The target is a bacterial S-methylmethionine-dependent homocysteine/selenocysteine methylase.

Target sequence: MPALMYAGIVGPRGDAYETNHTITAEEAEEYHGEQLATLARAQVDLVEAMTFNSVPEVIGLSRAAARAGLPLSVSFTLDNSMSRLVSGPTLKDAIETVDGQTGDDRPAFYGINCSHPLEFMPAIEPGAWFERVRCLRPNAAMMDKISLCTLGHLEMGDPAGLGELMGGLARQYPHIDMWGGCCGTWETHLDEIARNVRQASAVDA

Starting nanobody (VHH), numbered sequentially along the chain: EVQLVESGGGLVQTGDSLRLSCAASGSIFNVISLAWFRQAPGKQRELVARVLDSGRKVYADFAKVRFTISRDTAKQTVYLQMSSLRPEDTAVYYCAVLTIQGRYWGQGTQVTVSS

The predicted pose of the binder on its target:
């Protein structure tokens, strides 16, 4: 068995869900560089950039992580109604742009966090770009749309339903290796995700 | 399971060179980086050099001029060429592979540099 891995978590500059204010790649490289130096000193194994929504910011972050000698993963959050980054790009376009503009400095892999599967599944299409997505950490419930349309009982979500959706994704996309939860998830949600993902792996064997 | 095996350590004199090798005993998937670390007695383990899956190489300050990391992807082997060795380089040198599932460590190989 491999030893434990220690990850340092970083977030975007400002509020991840506010109106997109375009940070430049150069500004992002400088801004995140200080935080990354601290994580390098702490000897983390991996930097996990969570809840990002700006392509220029991820480009700058990627360059800063490469200069610090730290492996990087980047998780994007998607708009809950459009299945795109709030800054405009599709998930596919965002990943392809970061990889294309960073070259050898590119993130080791990508993820999706803080979106429900029903919100991010429309953003998925097969292709080399999606093989770069290895980590899914969903929200427990669809928030704004669901609370307006379905009487709000989904605030806590449906742990079994979430698990079933994630198991379906695990069956369809066996390259995805990291599974977890984000906003609103509890032990019950994580248990259901783990159970359904393990069952998907056993069926595929 | 996968095992990492270091070789090439030993006792040398100040100014000498050594080449460390690390080979995997099976297939390793989802590699993020390959690295060499070292640990001197009574000190914290420290990064010597790292090669990312993209090919980018990173060195600790003490290693930038004197050490070179390289890999042979076909053989799943990583190397550390050490030149102009100093007594301060005396340590156990560890190979490490970071994957999405976690980190694998080798057993370590002793490098001792006498005055």

All structures and effects on binding described here are computed predictions, not measurements.

The first step is p.Tyr104Asn in the binder's CDR3, where the tyrosine rests against target Pro2. Against the target, this variant is predicted to perform on par with the starting design, which remains the baseline. The asparagine only grazes target Ala3, while binder Arg50 loses its packing on target Pro71 and binder Arg103 its backbone hydrogen bond to Ala3. The aromatic ring seems to contribute little.

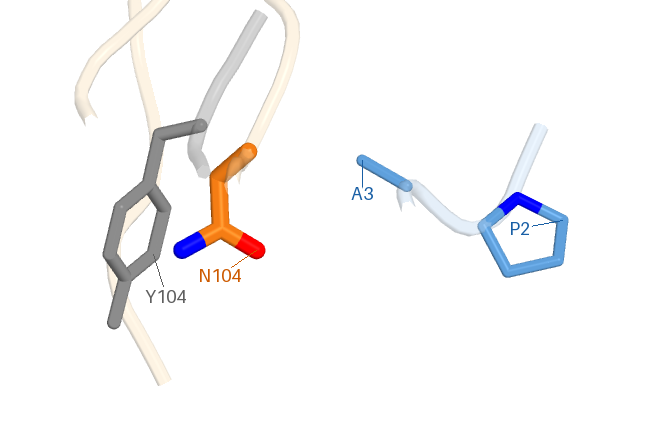
Close-up of p.Tyr104Asn, with the old side chain in gray, the new one in orange, and target Pro2 and Ala3 in blue. Dashes in these pictures mark polar contacts in a single prediction; only those that persist from model to model count as bonds in the text.

The next replacement, p.Thr99Asn, changes a CDR3 threonine that just brushes target Met5. With it, predicted binding holds steady, and the baseline is unchanged. Asparagine makes the same faint contact, so one small polar residue apparently serves as well as the other. Elsewhere, binder Asn30 gives up its hydrogen bond to target Asp177 and settles against target Arg134.

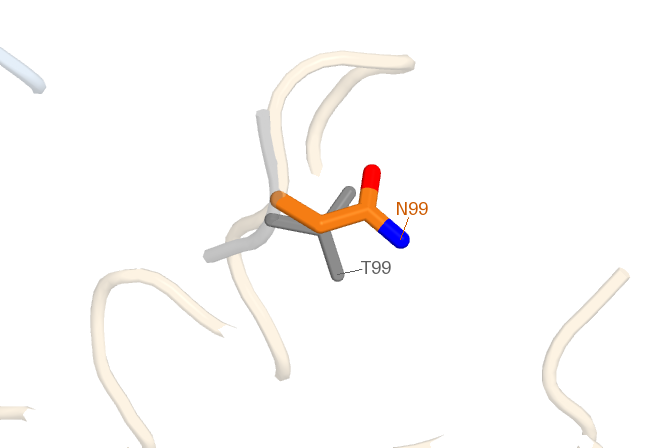
Close-up of p.Thr99Asn, with no target residue near enough to draw.

Replacement p.Gly102Arg puts a long, charged side chain on a CDR3 glycine that lightly touches target Pro2, Ala3 and Met5. The resulting sequence is expected to bind with unchanged tightness, so glycine stays. Arginine only skims Ala3 and Met5, and probably finds no partner for its charge. Binder Tyr94 and Trp105 gain contact with target Met1, to no evident benefit.

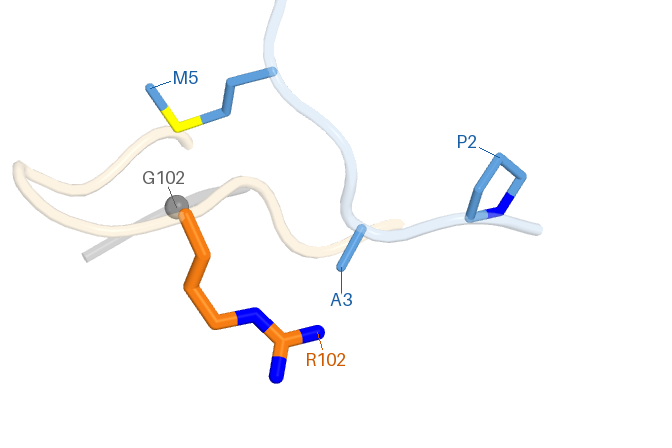
The p.Gly102Arg site with target Pro2, Ala3 and Met5.

With p.Tyr104Gln, the binder tyrosine lying on target Pro2 becomes a glutamine. The variant performs on par with the baseline in the prediction and is not kept. Like asparagine, glutamine hardly reaches target Ala3, and the backbone bond from binder Arg103 to Ala3 disappears. So does the bond from binder Asn30 to target Asp177, which suggests that these contacts are dispensable.

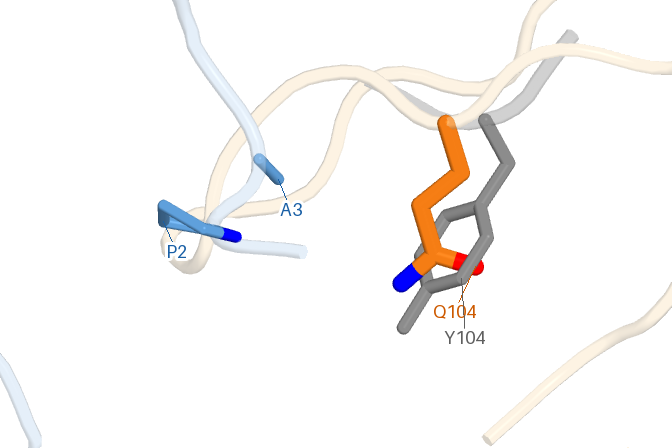
The p.Tyr104Gln site with target Pro2 and Ala3.

The following step, p.Ile100Arg, alters a CDR3 isoleucine that sits against target Phe109, Arg134 and Met178. With this replacement, predicted binding improves greatly, and the variant becomes the baseline. Arginine keeps all three contacts and also lies against target Asp177, forming a salt bridge with it. Binder Gln101 gains a hydrogen bond to the Asp177 backbone, while binder Asn30 loses one to Arg134. The likely explanation is that arginine's hydrocarbon stem does the isoleucine's job while its charged tip reaches the acid. That gain appears to outweigh the nearby positive charge of Arg134.

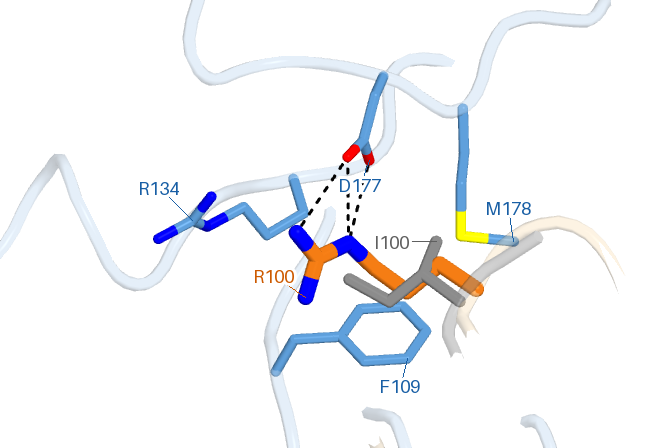
View of p.Ile100Arg among target Phe109, Arg134, Asp177 and Met178.

In CDR2, p.Ser54Asp replaces a serine that nestles against target Asp104 and hydrogen-bonds to its backbone. The sequence containing it is predicted to bind more loosely, so serine stays. Aspartate trades those contacts for a salt bridge with target Arg106, and its neighbors rearrange: binder Leu52 leaves target Pro71, and binder Arg56 moves from target Ala66 to the Asp104 backbone. An acid may sit poorly beside target Asp104 and Asp105, and the new contacts seem not to repay the disturbance.

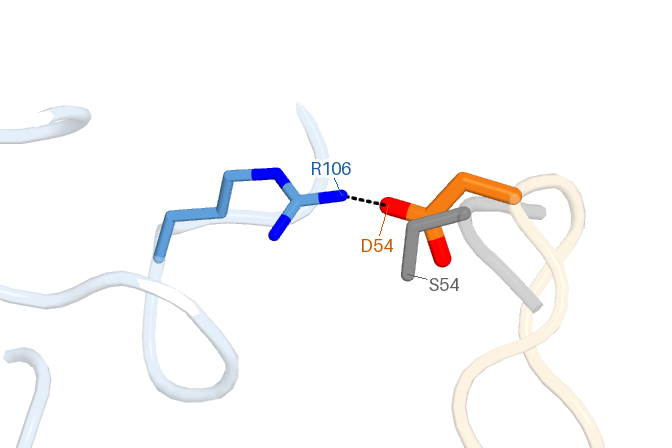
View of p.Ser54Asp and target Arg106, with the old binder laid onto the new pose.

Also in CDR2, p.Val58Phe enlarges a valine in contact with target Gly69. Against the target, this variant is predicted to perform better than the baseline, and it is carried forward along with Arg100. The phenylalanine covers target Ala68 as well as Gly69. Such small residues leave the backbone accessible, and a broad, flat ring can probably cover more of that surface than valine can.

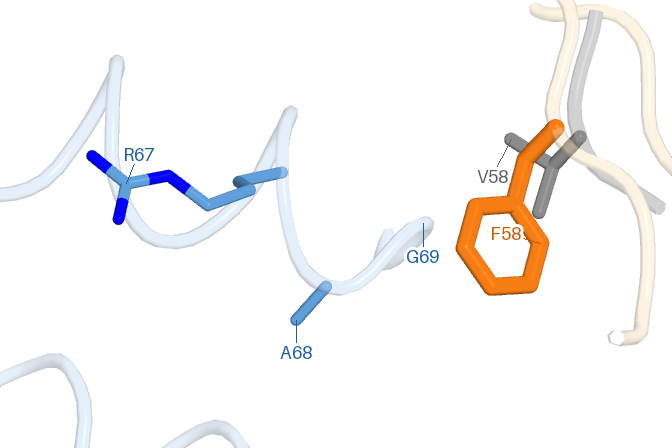
Close-up of p.Val58Phe with target Arg67, Ala68 and Gly69.

Replacement p.Thr99Tyr brings an aromatic ring to the CDR3 position that faintly touches target Met5. With it, computed binding weakens, and threonine is retained. Tyrosine engages Met5 no more closely. Meanwhile, binder Leu98 comes away from target Pro71, binder Asn30 loses its bond to target Asp177, and binder Gln101 its bond to that residue's backbone. The added bulk may distort the loop while offering the target nothing.

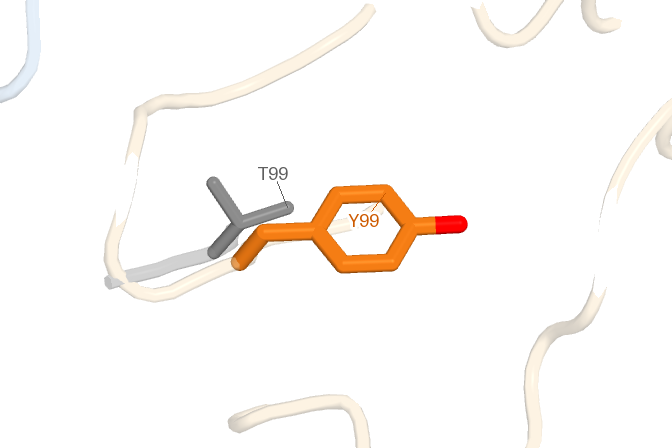
View of p.Thr99Tyr, with no target residue close enough to appear.

In CDR1, p.Asn30Ala removes the amide that hydrogen-bonds to target Asp177. This sequence is modelled as binding with unchanged tightness, and the baseline stands. Alanine retains only a glancing contact with Asp177. The lost bond is probably worth little by itself, perhaps because binder Arg100 and Gln101 already engage the same aspartate.

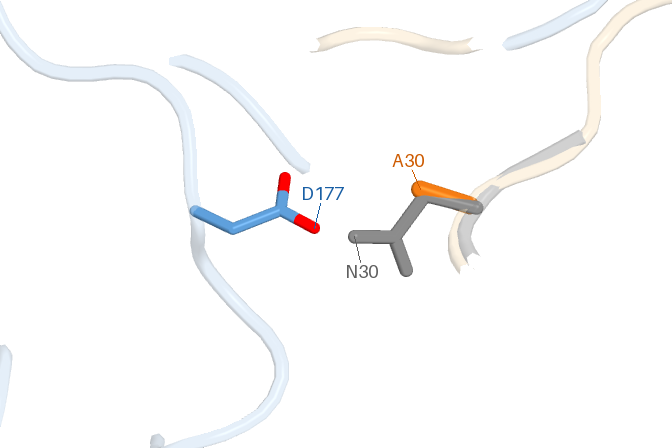
The p.Asn30Ala site with target Asp177.

Next comes p.Leu98Tyr, at a CDR3 leucine that fits against target Met5, Asp45 and Pro71. The variant is predicted to perform far worse than the baseline and is dropped. Tyrosine keeps Met5 and Asp45 but loses Pro71. Added contacts from binder Ile32 to target Ala108 and from binder Arg103 to Met5 do not compensate. A branched leucine seems to match this space in a way that a longer, rigid ring with a polar tip cannot.

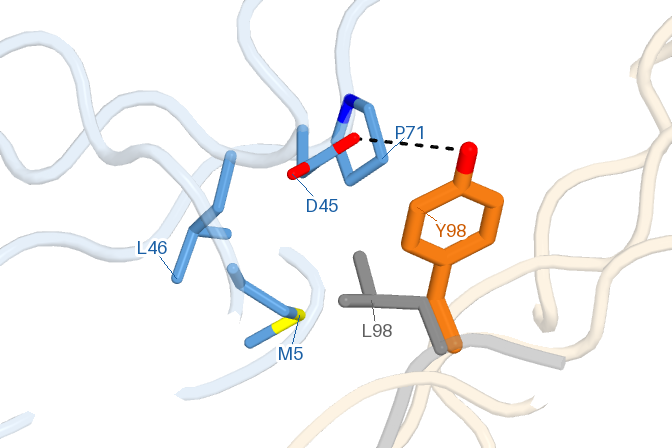
View of p.Leu98Tyr among target Met5, Asp45, Leu46 and Pro71.

Replacement p.Leu52Asp changes a CDR2 leucine that also leans on target Pro71. With it, predicted binding weakens sharply, and the baseline keeps its leucine. No reliable pose emerges for this variant, so its contacts cannot be read. One plausible reason is that a short, charged side chain is costly to bury against proline, especially near the acidic target loop carrying Asp104 and Asp105.

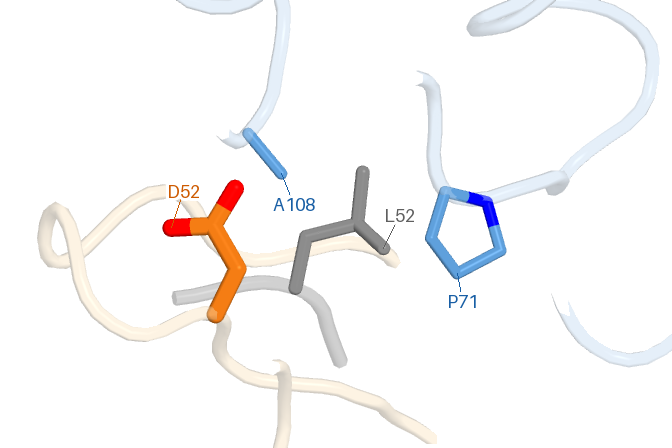
Close-up of p.Leu52Asp with target Pro71 and Ala108.

The step p.Tyr104Leu exchanges the binder ring on target Pro2 for an aliphatic side chain. The new sequence is expected to bind about as tightly as the baseline and is not adopted. Leucine makes no lasting contact with the target. Together with the asparagine and glutamine variants, this suggests that binder position 104 bears little of the load.

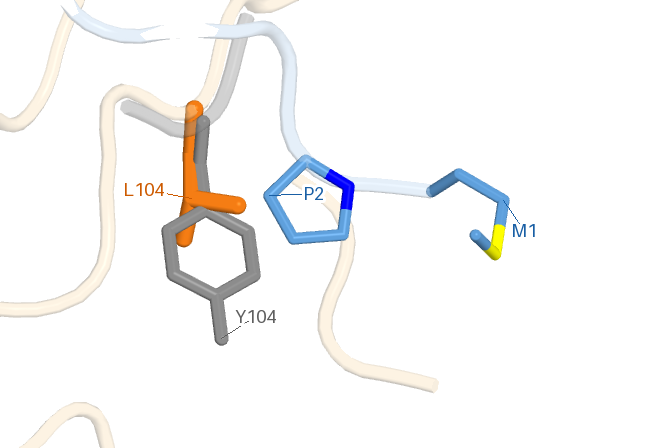
The p.Tyr104Leu site with target Met1 and Pro2.

With p.Asn30Phe, a large nonpolar ring replaces the CDR1 asparagine bonded to target Asp177. Against the target, the variant is predicted to perform worse than the baseline, so asparagine remains. Phenylalanine merely brushes Asp177, and binder Gln101 loses its bond to that residue's backbone. Since alanine is tolerated here, the missing amide is an unlikely cause on its own. More probably, the ring's bulk unsettles the polar contacts around it.

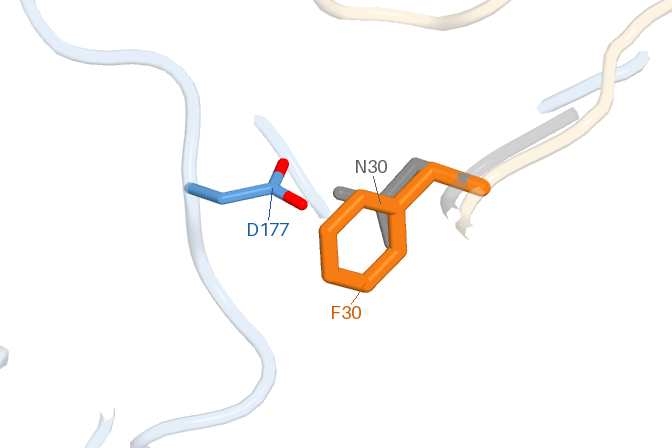
View of p.Asn30Phe beside target Asp177.

Replacement p.Leu52Lys introduces a positive charge where the binder leucine meets target Pro71. With it, modelled binding holds steady, leaving the baseline as it is. Lysine gives up the proline contact but hydrogen-bonds to the backbone of target Arg106, and binder Ile32 picks up target Ala108. This looks like an even trade. Unlike aspartate, lysine is long and can donate a hydrogen bond to a backbone carbonyl, which may explain why its charge is tolerated.

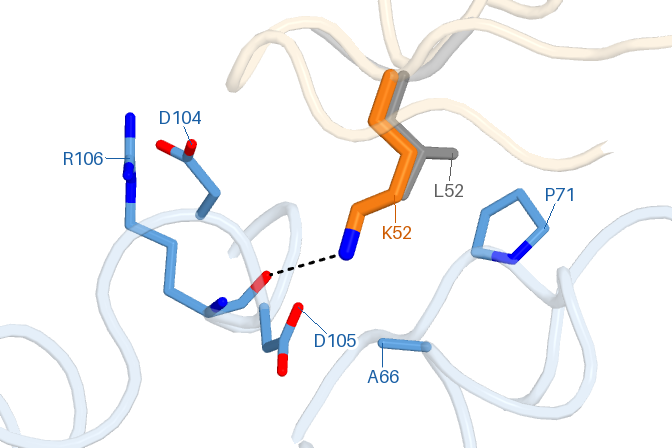
Close-up of p.Leu52Lys with target Ala66, Pro71, Asp104, Asp105 and Arg106.

Nearby, p.Arg50Thr shortens a CDR2 arginine that lies along target Pro71 and hydrogen-bonds to the backbone of target Gly69. The sequence containing it is predicted to bind far more loosely and is set aside. Threonine scarcely reaches Gly69 and makes neither interaction. The effects extend to CDR3, where Gln101 loses its bond to the backbone of target Asp177 and Arg103 its packing against target Asp45. Arginine's reach probably helps to seat the whole binder.

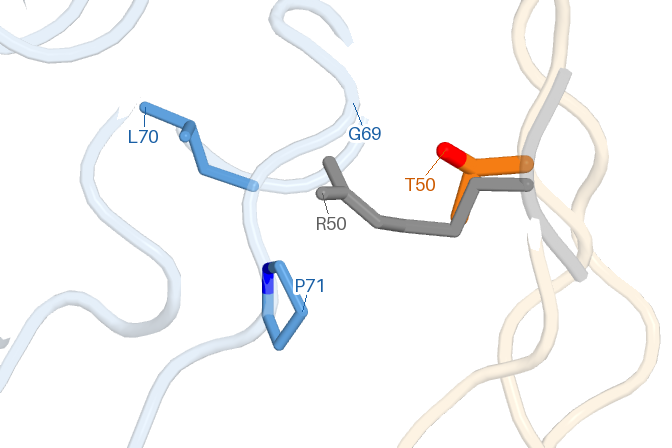
The p.Arg50Thr site with target Gly69, Leu70 and Pro71.

The step p.Thr99Arg returns to the binder threonine in marginal contact with target Met5. This variant performs worse than the baseline in the prediction and is not kept. Arginine's contact with Met5 is just as marginal, and the bonds from binder Asn30 to target Asp177 and from binder Gln101 to its backbone both vanish. Tyrosine loses the same bonds, so large side chains here may act indirectly, by shifting the loop.

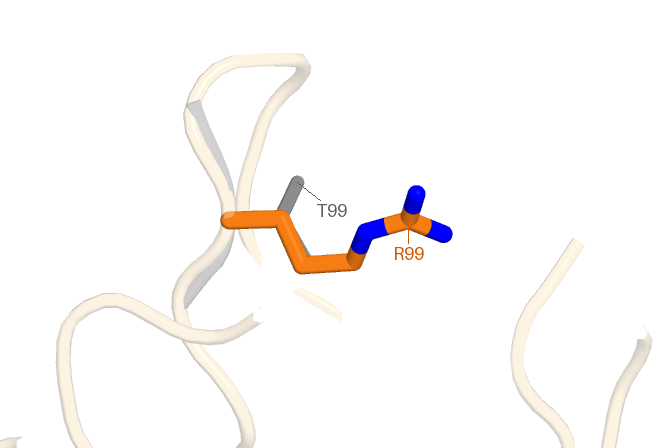
Close-up of p.Thr99Arg, with no target residue within drawing range.

Replacement p.Arg103Ser removes a CDR3 side chain that rests on target Asp45 and forms a salt bridge with it, at a position whose backbone bonds to that of target Ala3. With it, predicted binding holds steady, and arginine stays in the baseline. Serine preserves only the backbone bond, while binder Ile32 gains contact with target Ala108. The salt bridge apparently adds little, as can happen when water satisfies both charges nearly as well.

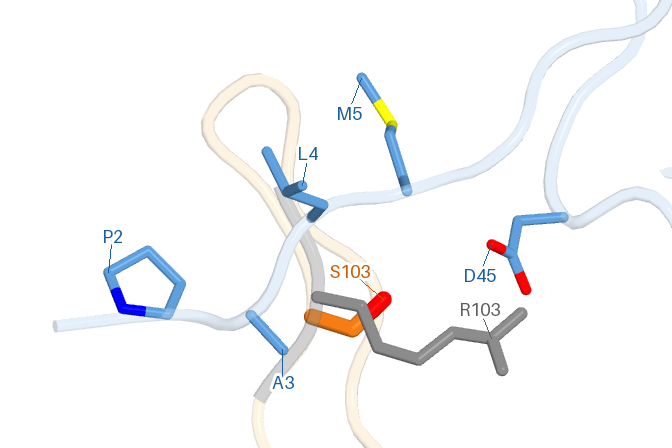
View of p.Arg103Ser with target Pro2, Ala3, Leu4, Met5 and Asp45.

With p.Leu52Met, the CDR2 leucine on target Pro71 gives way to an unbranched nonpolar residue. The sequence containing it is predicted to bind more tightly and becomes the baseline. Methionine keeps the proline contact, binder Ile32 gains target Ala108, and binder Gln101 loses its bond to the backbone of target Asp177. These changes do not clearly explain the gain, since the Ile32 contact also appears in neutral and weaker variants. The flexible methionine may simply fit the proline more closely.

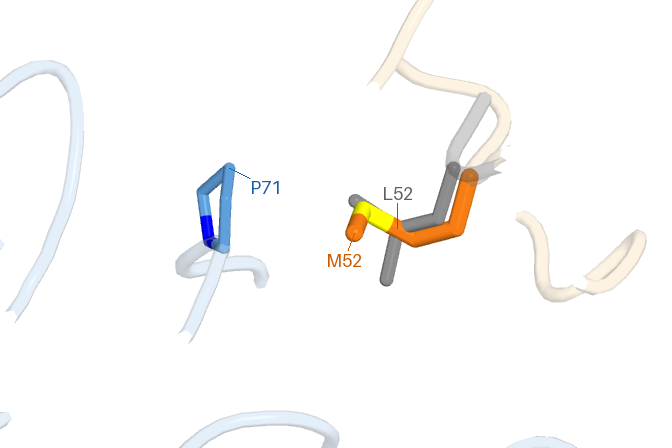
Close-up of p.Leu52Met with target Pro71.

The best design overall combines p.Leu52Met, p.Val58Phe and p.Ile100Arg. It is predicted to bind far better than the starting nanobody, and its interface is modelled with confidence.

Final sequence: EVQLVESGGGLVQTGDSLRLSCAASGSIFNVISLAWFRQAPGKQRELVARVMDSGRKFYADFAKVRFTISRDTAKQTVYLQMSSLRPEDTAVYYCAVLTRQGRYWGQGTQVTVSS

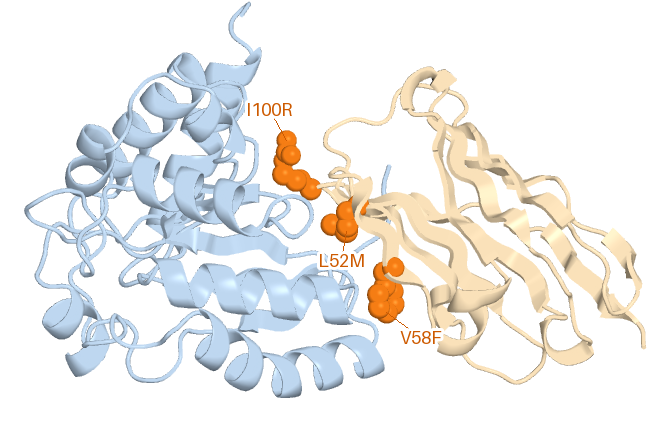
The whole final complex, with the target in pale blue, the binder in pale orange, and side chains that differ from the start as orange spheres.

For this target, the predictions favor a binder that surrounds target Pro71 with well-fitted side chains. That means leucine at binder position 98, a flexible nonpolar residue at 52, where methionine does best, and arginine at 50 to reach the backbone of target Gly69. Binder Ile32 shares this patch, though no step tests it. On either side, the predictions favor arginine at binder position 100, lying against target Phe109 and Met178 while pairing with Asp177, and phenylalanine at binder position 58, spread over target Arg67 to Gly69.

Binder positions 102, 103 and 104 tolerate the replacements tried without gaining from them, and positions 30 and 99 do best with small side chains, as does 54 with its serine. The predictions disfavor bulk at binder positions 30 and 99, tyrosine at 98, a short threonine at 50, and aspartate at 52 or 54 near the target's acidic loop. A salt bridge alone is a poor guide: the one that accompanies a predicted gain here is added while the existing packing is preserved.